Editing a minibinder against a thioredoxin domain-containing protein

A lone tyrosine sits among the lysines of the site studied here, a largely helical patch on a thioredoxin domain-containing protein. An isoleucine and a valine offer further nonpolar surface, and an 80-residue minibinder lays its beta strands across the patch.

Target sequence: MRKRFLFTALALFFLATAESFAQALQRHNLVPEINLPQPNGEKLALSSLRGKYVLVDFWASWCMPCKKENKYLKQAYKEFKGKNFVILSVSIDRPKDKDTWQDAIKIEGMVWHNVWDSDGKTAEKYGVTSIPAPFLIDPEGNLLSQGDNLRANDLMKTLKKYIK

Starting binder: EIDTDDYEIEKIIDFNGEKYVLLLYKDEDDGDYEALFVSVKDDKLIFKYYDYESGKLKELPKPSKDDKDLLKAVKKILAQ

Modelled complex:
Amino acid sequence: MRKRFLFTALALFFLATAESFAQALQRHNLVPEINLPQPNGEKLALSSLRGKYVLVDFWASWCMPCKKENKYLKQAYKEFKGKNFVILSVSIDRPKDKDTWQDAIKIEGMVWHNVWDSDGKTAEKYGVTSIPAPFLIDPEGNLLSQGDNLRANDLMKTLKKYIK
Amino acid sequence: EIDTDDYEIEKIIDFNGEKYVLLLYKDEDDGDYEALFVSVKDDKLIFKYYDYESGKLKELPKPSKDDKDLLKAVKKILAQ
């Protein structure tokens, strides 16, 4: 009787610790919040996009490499928009360049979600030291991929790996 | 040149005091998606692109095919 309780208690304890360990690993990948103004001034939160895959794109209107990536972002948008996928572009344009940022969105065909990190603090929380800086976020807000795996021709390969 | 079956109406935008519907259209030559600014004049679609050299929107040559469904959709959106 006492040995049977020990075995069942050890099994339940092991299952409980396994579930707690899995939860800890999942929370380890949670990215910082984004809650920033759109071109119309209304804020959009990354947490409001839970349930979707989110490609976060740190860029600026003065960044020529960012503009070169834009053709790959447009391709991803067109191929994945109906597959529970959205793009959130986060501009680090300074306040003096607000009008240039808003025009660049239209000129470059950035028809997805766009928000403005006018003081650069959201980019800092993400550890962004150079742009373009892409991050792929799962429907629970966890980081799936970042950096070179989400650039140029590798963007589509990585998206096809995670998004069906 | 523009196949309306490949278009997707993305947003209503204001650009230089005028309202447009923004499209992403796949260029047949390179396969890249391009931004097109679409308006309606005299019950016809007008397609424009941004010309970096002039800094202005320029009208595309007449499309190879008019699309009555696209015209109807753009008219409805721009009337909002």

All structures and effects on binding here are computed estimates, not measurements. Every edit is to the binder, and each variant is built on and compared with the current lead, the best design so far.

Q: Does D14L+E34P loosen the binder's predicted hold on the target?

A: Yes, greatly. Binder Asp14 makes a backbone hydrogen bond with target Lys106, and Glu34 grazes target Lys74, but the variant cannot be placed reliably. Proline may disrupt the third strand, though neither edit is tested alone.

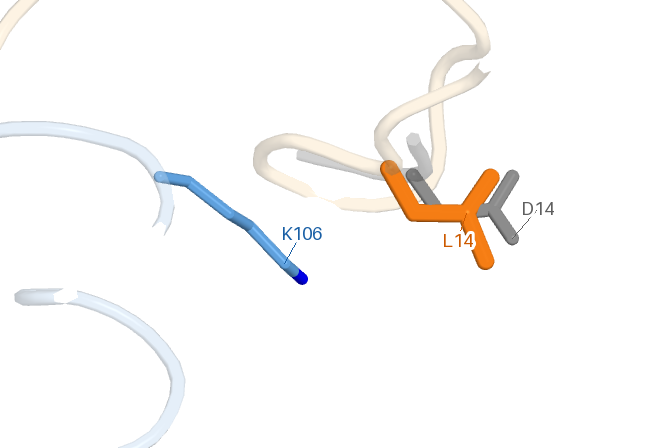
D14L is overlaid on the earlier pose beside target Lys106, with the old side chain gray, the new one orange and the target blue. Dashes in these pictures mark polar contacts in a single prediction; only those that persist from model to model count as bonds in the text.

Q: Is the L23V+I77L variant predicted to bind more tightly or more loosely than the current lead?

A: More tightly, and both edits carry forward. Binder positions 23, in the second strand, and 77, in the helix, have no lasting target contact before or after, and binder Glu8 stops resting against target Lys81. The contacts do not explain the gain.

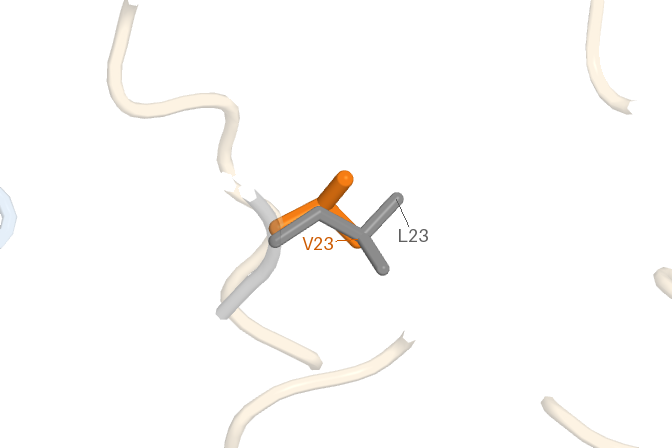
L23V is shown with no target residue near enough to draw.

Q: If the binder carries E8S, does its modelled binding get stronger?

A: Yes, and this variant becomes the current lead. In the binder's first strand, Glu8 forms salt bridges with target Lys78 and Lys81, whereas serine touches and hydrogen-bonds to Lys78. Binder Asp3 takes over both bridges, and binder Thr4 gains a backbone hydrogen bond to Lys78, though binder Glu10 loses its bridge there. A small, neutral residue may let the acidic loop approach.

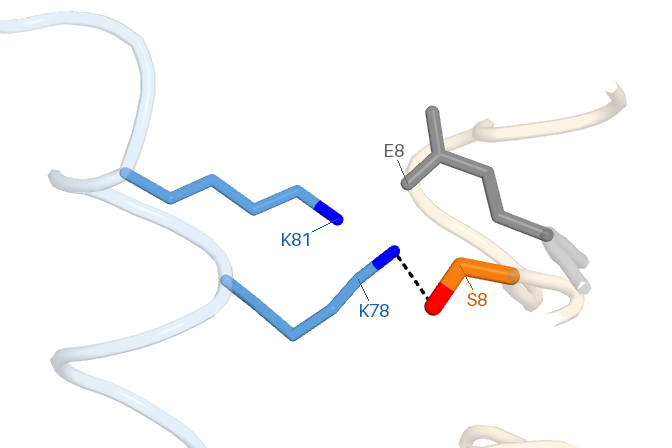
E8S is shown with target Lys78 and Lys81.

Q: Does L22I+D32E reduce the expected hold?

A: Yes, sharply. Binder residue 22 still touches target Val111, and residue 32 still pairs with target Lys71, but binder Tyr33 loses its backbone hydrogen bond to target Lys74. Even conservative edits may shift how the sheet sits.

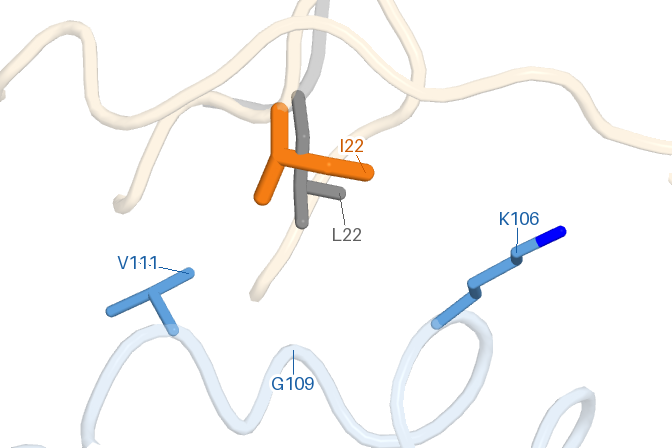
L22I is shown with target Lys106, Gly109 and Val111.

Q: Is modelled binding tighter or looser with K11E+D32E+A35S?

A: Far looser. Binder residue 11 leaves target Val111, Glu32 keeps the bridge to target Lys71, and Ser35 turns alanine's faint contact into a hydrogen bond with the backbone of target Ile107. Binder Ile13 and Phe15 come off target Lys106, and the Tyr33 backbone bond goes again. These losses may outweigh the new bond.

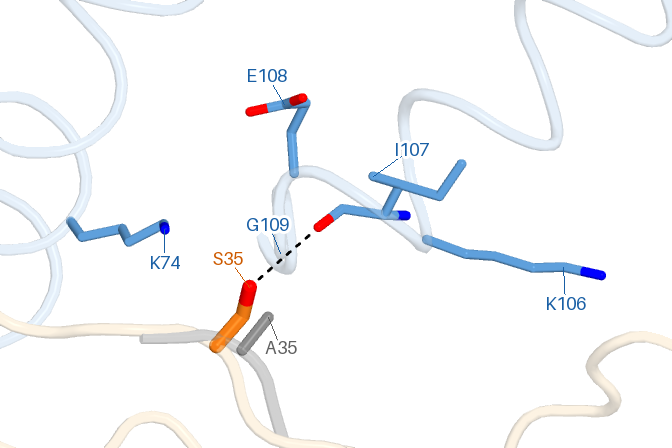
A35S is shown with target Lys74 and Lys106 through Gly109.

Q: Would K11E+Y33W strengthen predicted binding?

A: No, it weakens. Binder Trp33 lies against target Lys74, Gln75 and Lys78 but lacks tyrosine's backbone bond to Lys74. Binder residue 11 again leaves target Val111, and Ile13 and Phe15 lose target Lys106. This variant cannot separate the two edits.

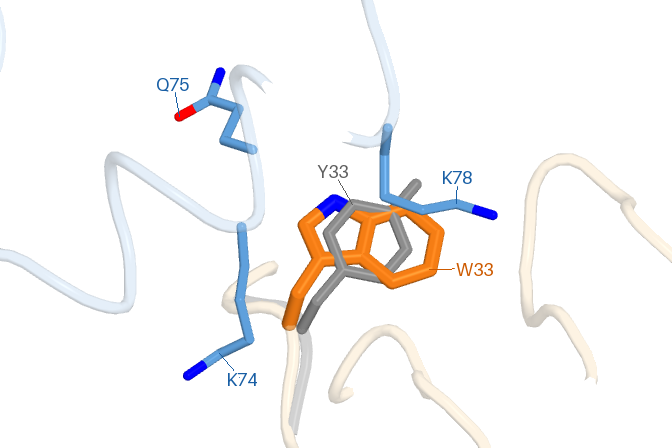
Y33W is shown with target Lys74, Gln75 and Lys78.

Q: Does D3H+D32P+F37G lessen the computed grip?

A: Yes, severely, and no dependable pose emerges. The edits remove binder Asp3, which pairs with target Lys78 and Lys81, and Asp32, which pairs with target Lys71, plus a ring skimming target Lys106 and Ile107. Proline and glycine may also destabilize the third strand.

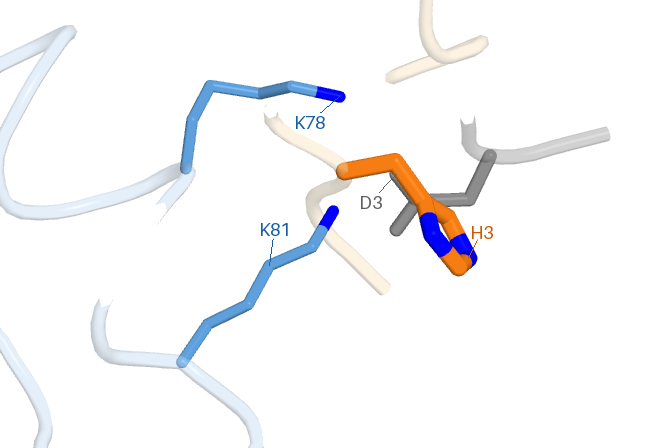
D3H is overlaid on the earlier pose beside target Lys78 and Lys81.

Q: Should we expect N16R+D27N+Y33W to bind more tightly or more loosely than the current lead?

A: More tightly, by prediction, and all three edits are kept. In a binder loop, Arg16 forms a salt bridge with target Asp103, where asparagine has no steady partner. Binder residue 27 stays off the interface, and Trp33 again trades the backbone bond for broader contact with target Lys74, Gln75 and Lys78. The new bridge is a plausible contributor, but it is not isolated.

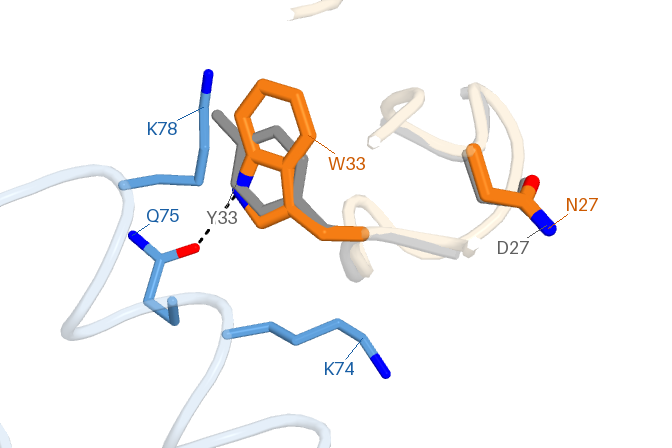
Y33W and D27N are shown with target Lys74, Gln75 and Lys78.

Q: If the binder carries L22I+A35S, does predicted affinity rise?

A: No, it falls steeply. Binder Ile22 keeps leucine's contact with target Val111, and Ser35, like alanine, only brushes the target around Ile107. Binder Ser8 loses its hydrogen bond to target Lys78. Both L22I variants fare badly, so branching near the backbone may fit poorly, although each has a second edit.

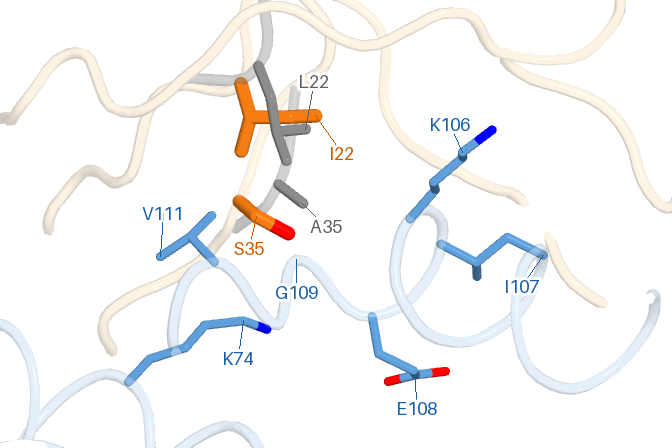
A35S and L22I are shown with target residues including Lys74, Ile107 and Val111.

Q: Does D3T+D32E+K72E reduce the modelled hold?

A: Yes, it does. Binder Thr3 merely grazes target Lys78, giving up aspartate's bridges to Lys78 and Lys81. Binder residue 32 still pairs with target Lys71, and position 72 in the binder's helix stays out of contact. The lost charge pairing is the likeliest cause.

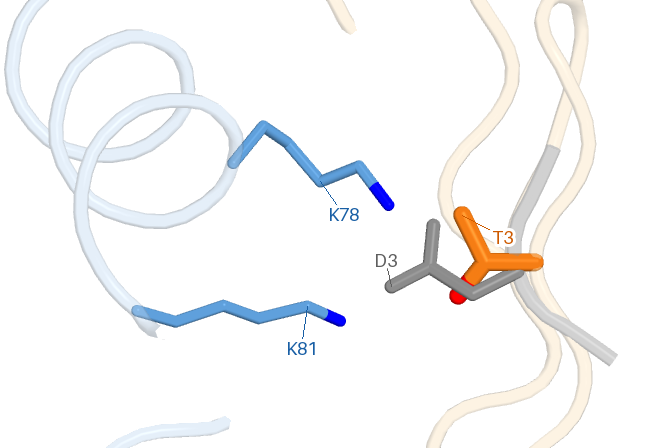
D3T is shown with target Lys78 and Lys81.

Q: Does S8E make computed binding tighter or looser?

A: Much looser. Glutamate replaces serine's hydrogen bond with bridges to target Lys78 and Lys81, but binder Asp3 loses both, and binder Asp32 loses its bridge to target Lys71. This reversal suggests that the acids compete for the same lysines, and that the interface does better when Asp3 has them.

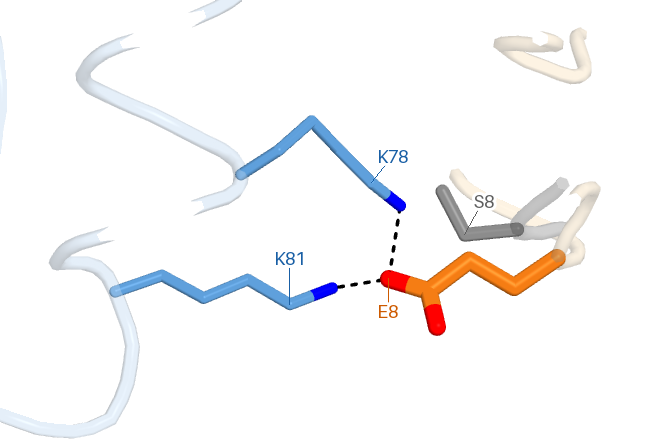
S8E is shown with target Lys78 and Lys81.

Q: Would K11E+I13V+A35S improve expected binding?

A: No, it weakens instead. Binder residue 11 loses target Val111, while Val13 keeps isoleucine's contact with target Lys106. Binder Ser35 again bonds to the backbone of target Ile107, perhaps without repaying the cost of taking a hydroxyl out of water.

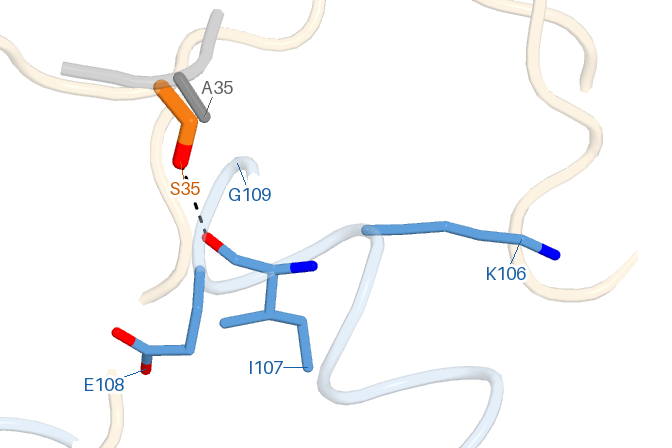
A35S is shown with target Lys106 through Gly109.

Q: Does K11E alone loosen the predicted hold?

A: No, it is about the same, and the current lead stays. Binder Lys11, in the first strand, touches target Val111 and glutamate does not, so that contact seems dispensable. Earlier losses involving K11E probably owe more to the accompanying edits.

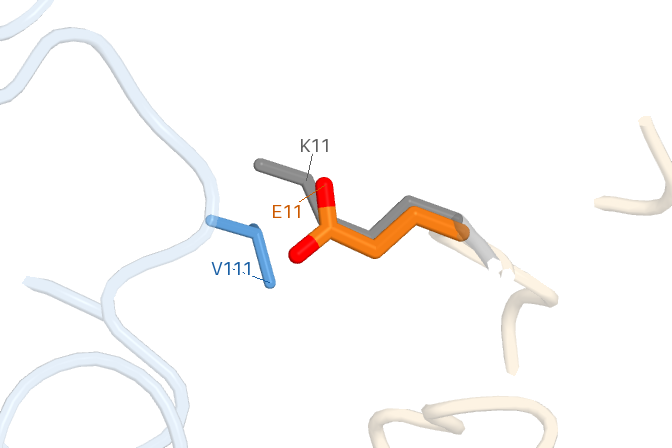
K11E is shown with target Val111.

Q: Is the W33R variant modelled to bind more tightly or more loosely?

A: Far more loosely. Binder Trp33 covers target Lys74, Gln75 and Lys78, whereas arginine finds no stable contact and the binder sits differently. A ring can lie on the lysines' hydrocarbon stems, while a positive charge is probably repelled by their tips.

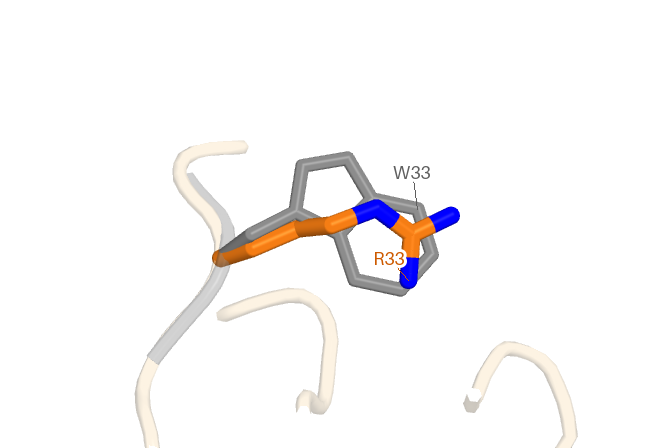
W33R is shown with the old binder overlaid on the new pose and no target residue near enough to draw.

Q: With S8E+L22N+Y50F, does computed binding get stronger?

A: No, it gets much weaker. Binder Glu8 again takes target Lys78 and Lys81 from binder Asp3. Polar Asn22 only skims target Val111, which leucine sits against, while Phe50 keeps tyrosine's contact with target Ile107. S8E is very costly alone, so the other edits are hard to judge.

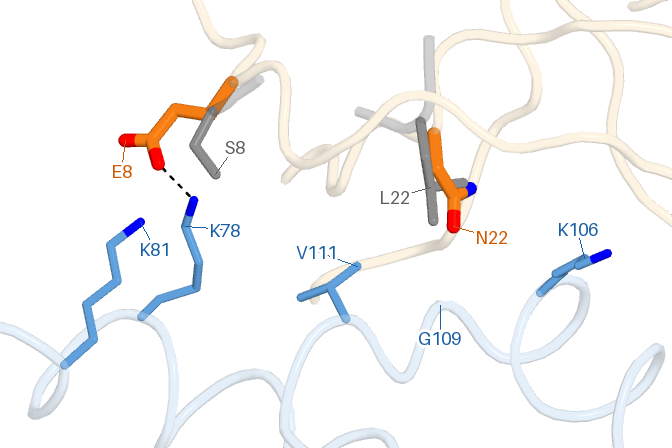
S8E and L22N are shown with target Lys78, Lys81, Lys106, Gly109 and Val111.

Q: Does Y7W+S8Y+Y52W reduce the expected grip?

A: Yes, drastically, leaving no trustworthy placement. In the current lead, Tyr7 grazes target Lys78, Ser8 hydrogen-bonds to it, and Tyr52 touches target Ile107 and bonds to target Glu108. Larger side chains may crowd the interface, but there are no reliable contacts to check.

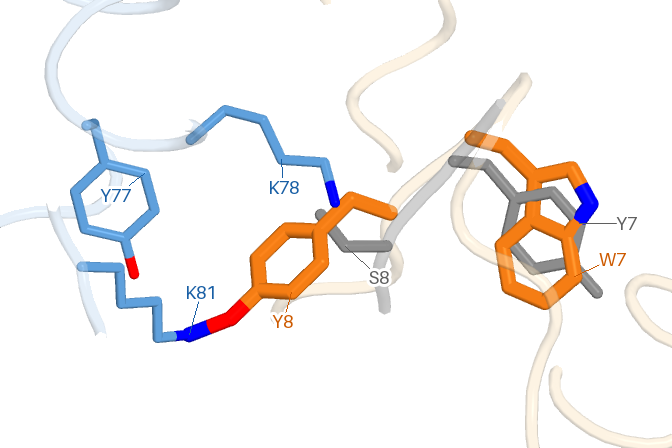
S8Y and Y7W are overlaid on the earlier pose beside target Tyr77, Lys78 and Lys81.

Q: Is predicted binding tighter or looser with S8F+A35V?

A: Looser by a wide margin. Binder Phe8 trades serine's hydrogen bond for contact with target Tyr77 and Lys78, and Val35 presses on target Gly109, which alanine only brushes. Binder Leu24 loses target Tyr77, and Asp32 its bridge to target Lys71, suggesting that added bulk displaces neighbours.

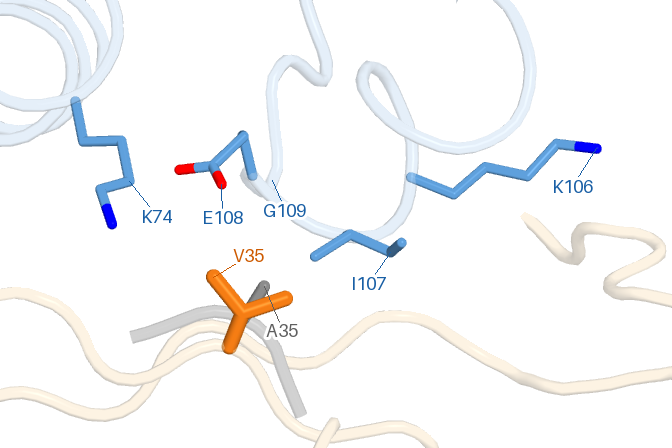
A35V is shown with target Lys74 and Lys106 through Gly109.

Q: Would K11E+K65S strengthen modelled binding?

A: No, it stays about level, and neither edit is kept. Binder residue 11 again gives up target Val111, and position 65, in a binder loop, has no steady contact either way.

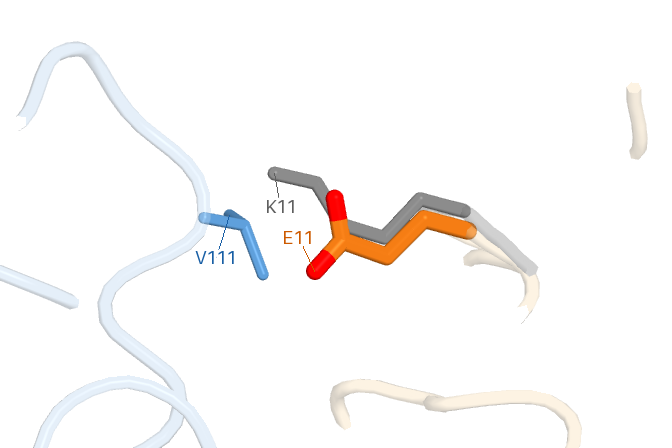
K11E is shown beside target Val111.

The best design overall carries E8S+N16R+L23V+D27N+Y33W+I77L. It is predicted to bind far better than the start, with a confidently modelled interface.

Final binder: EIDTDDYSIEKIIDFRGEKYVLVLYKNEDDGDWEALFVSVKDDKLIFKYYDYESGKLKELPKPSKDDKDLLKAVKKLLAQ

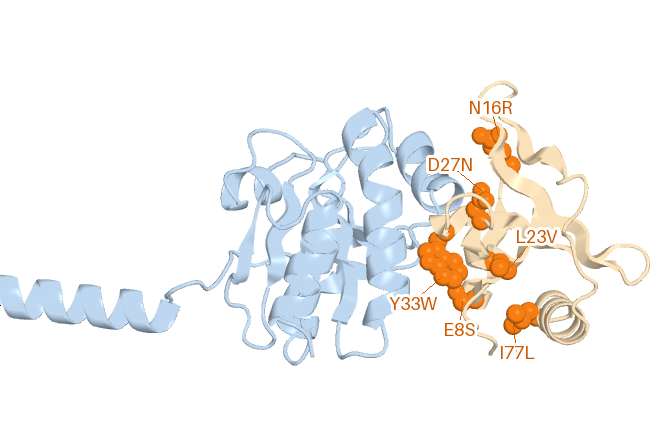
The final complex shows the target in pale blue, the binder in pale orange and the changed side chains as orange spheres.

The predictions favor well-placed acids facing the target's lysines: binder Asp3 at Lys78 and Lys81, Glu10 at Lys81, and Asp32 at Lys71. They favor small, neutral serine at binder position 8, the clearest lesson because it is tested alone in both directions. Binder Arg16 adds a bridge to target Asp103, though its benefit is seen only alongside other edits.

They also favor an aromatic ring at binder position 33 against the target's Lys74 to Lys78 stretch, without establishing that tryptophan beats tyrosine. In the best model, binder Leu22 and Leu24 cover target Val111 and Tyr77, and binder Glu10 hydrogen-bonds to that tyrosine. Binder Ile13, Phe15, Phe37, Tyr50 and Tyr52 supply nonpolar surface around target Lys106 and Ile107, while binder Lys11 appears replaceable.

The predictions argue most directly against a competing acid at binder position 8 and arginine at 33. Less certainly, since these edits come in groups, they discourage bulk at 8, losing the acid at 3, replacing Leu22, Asp32 or Ala35, and putting proline or glycine in the binder's third strand.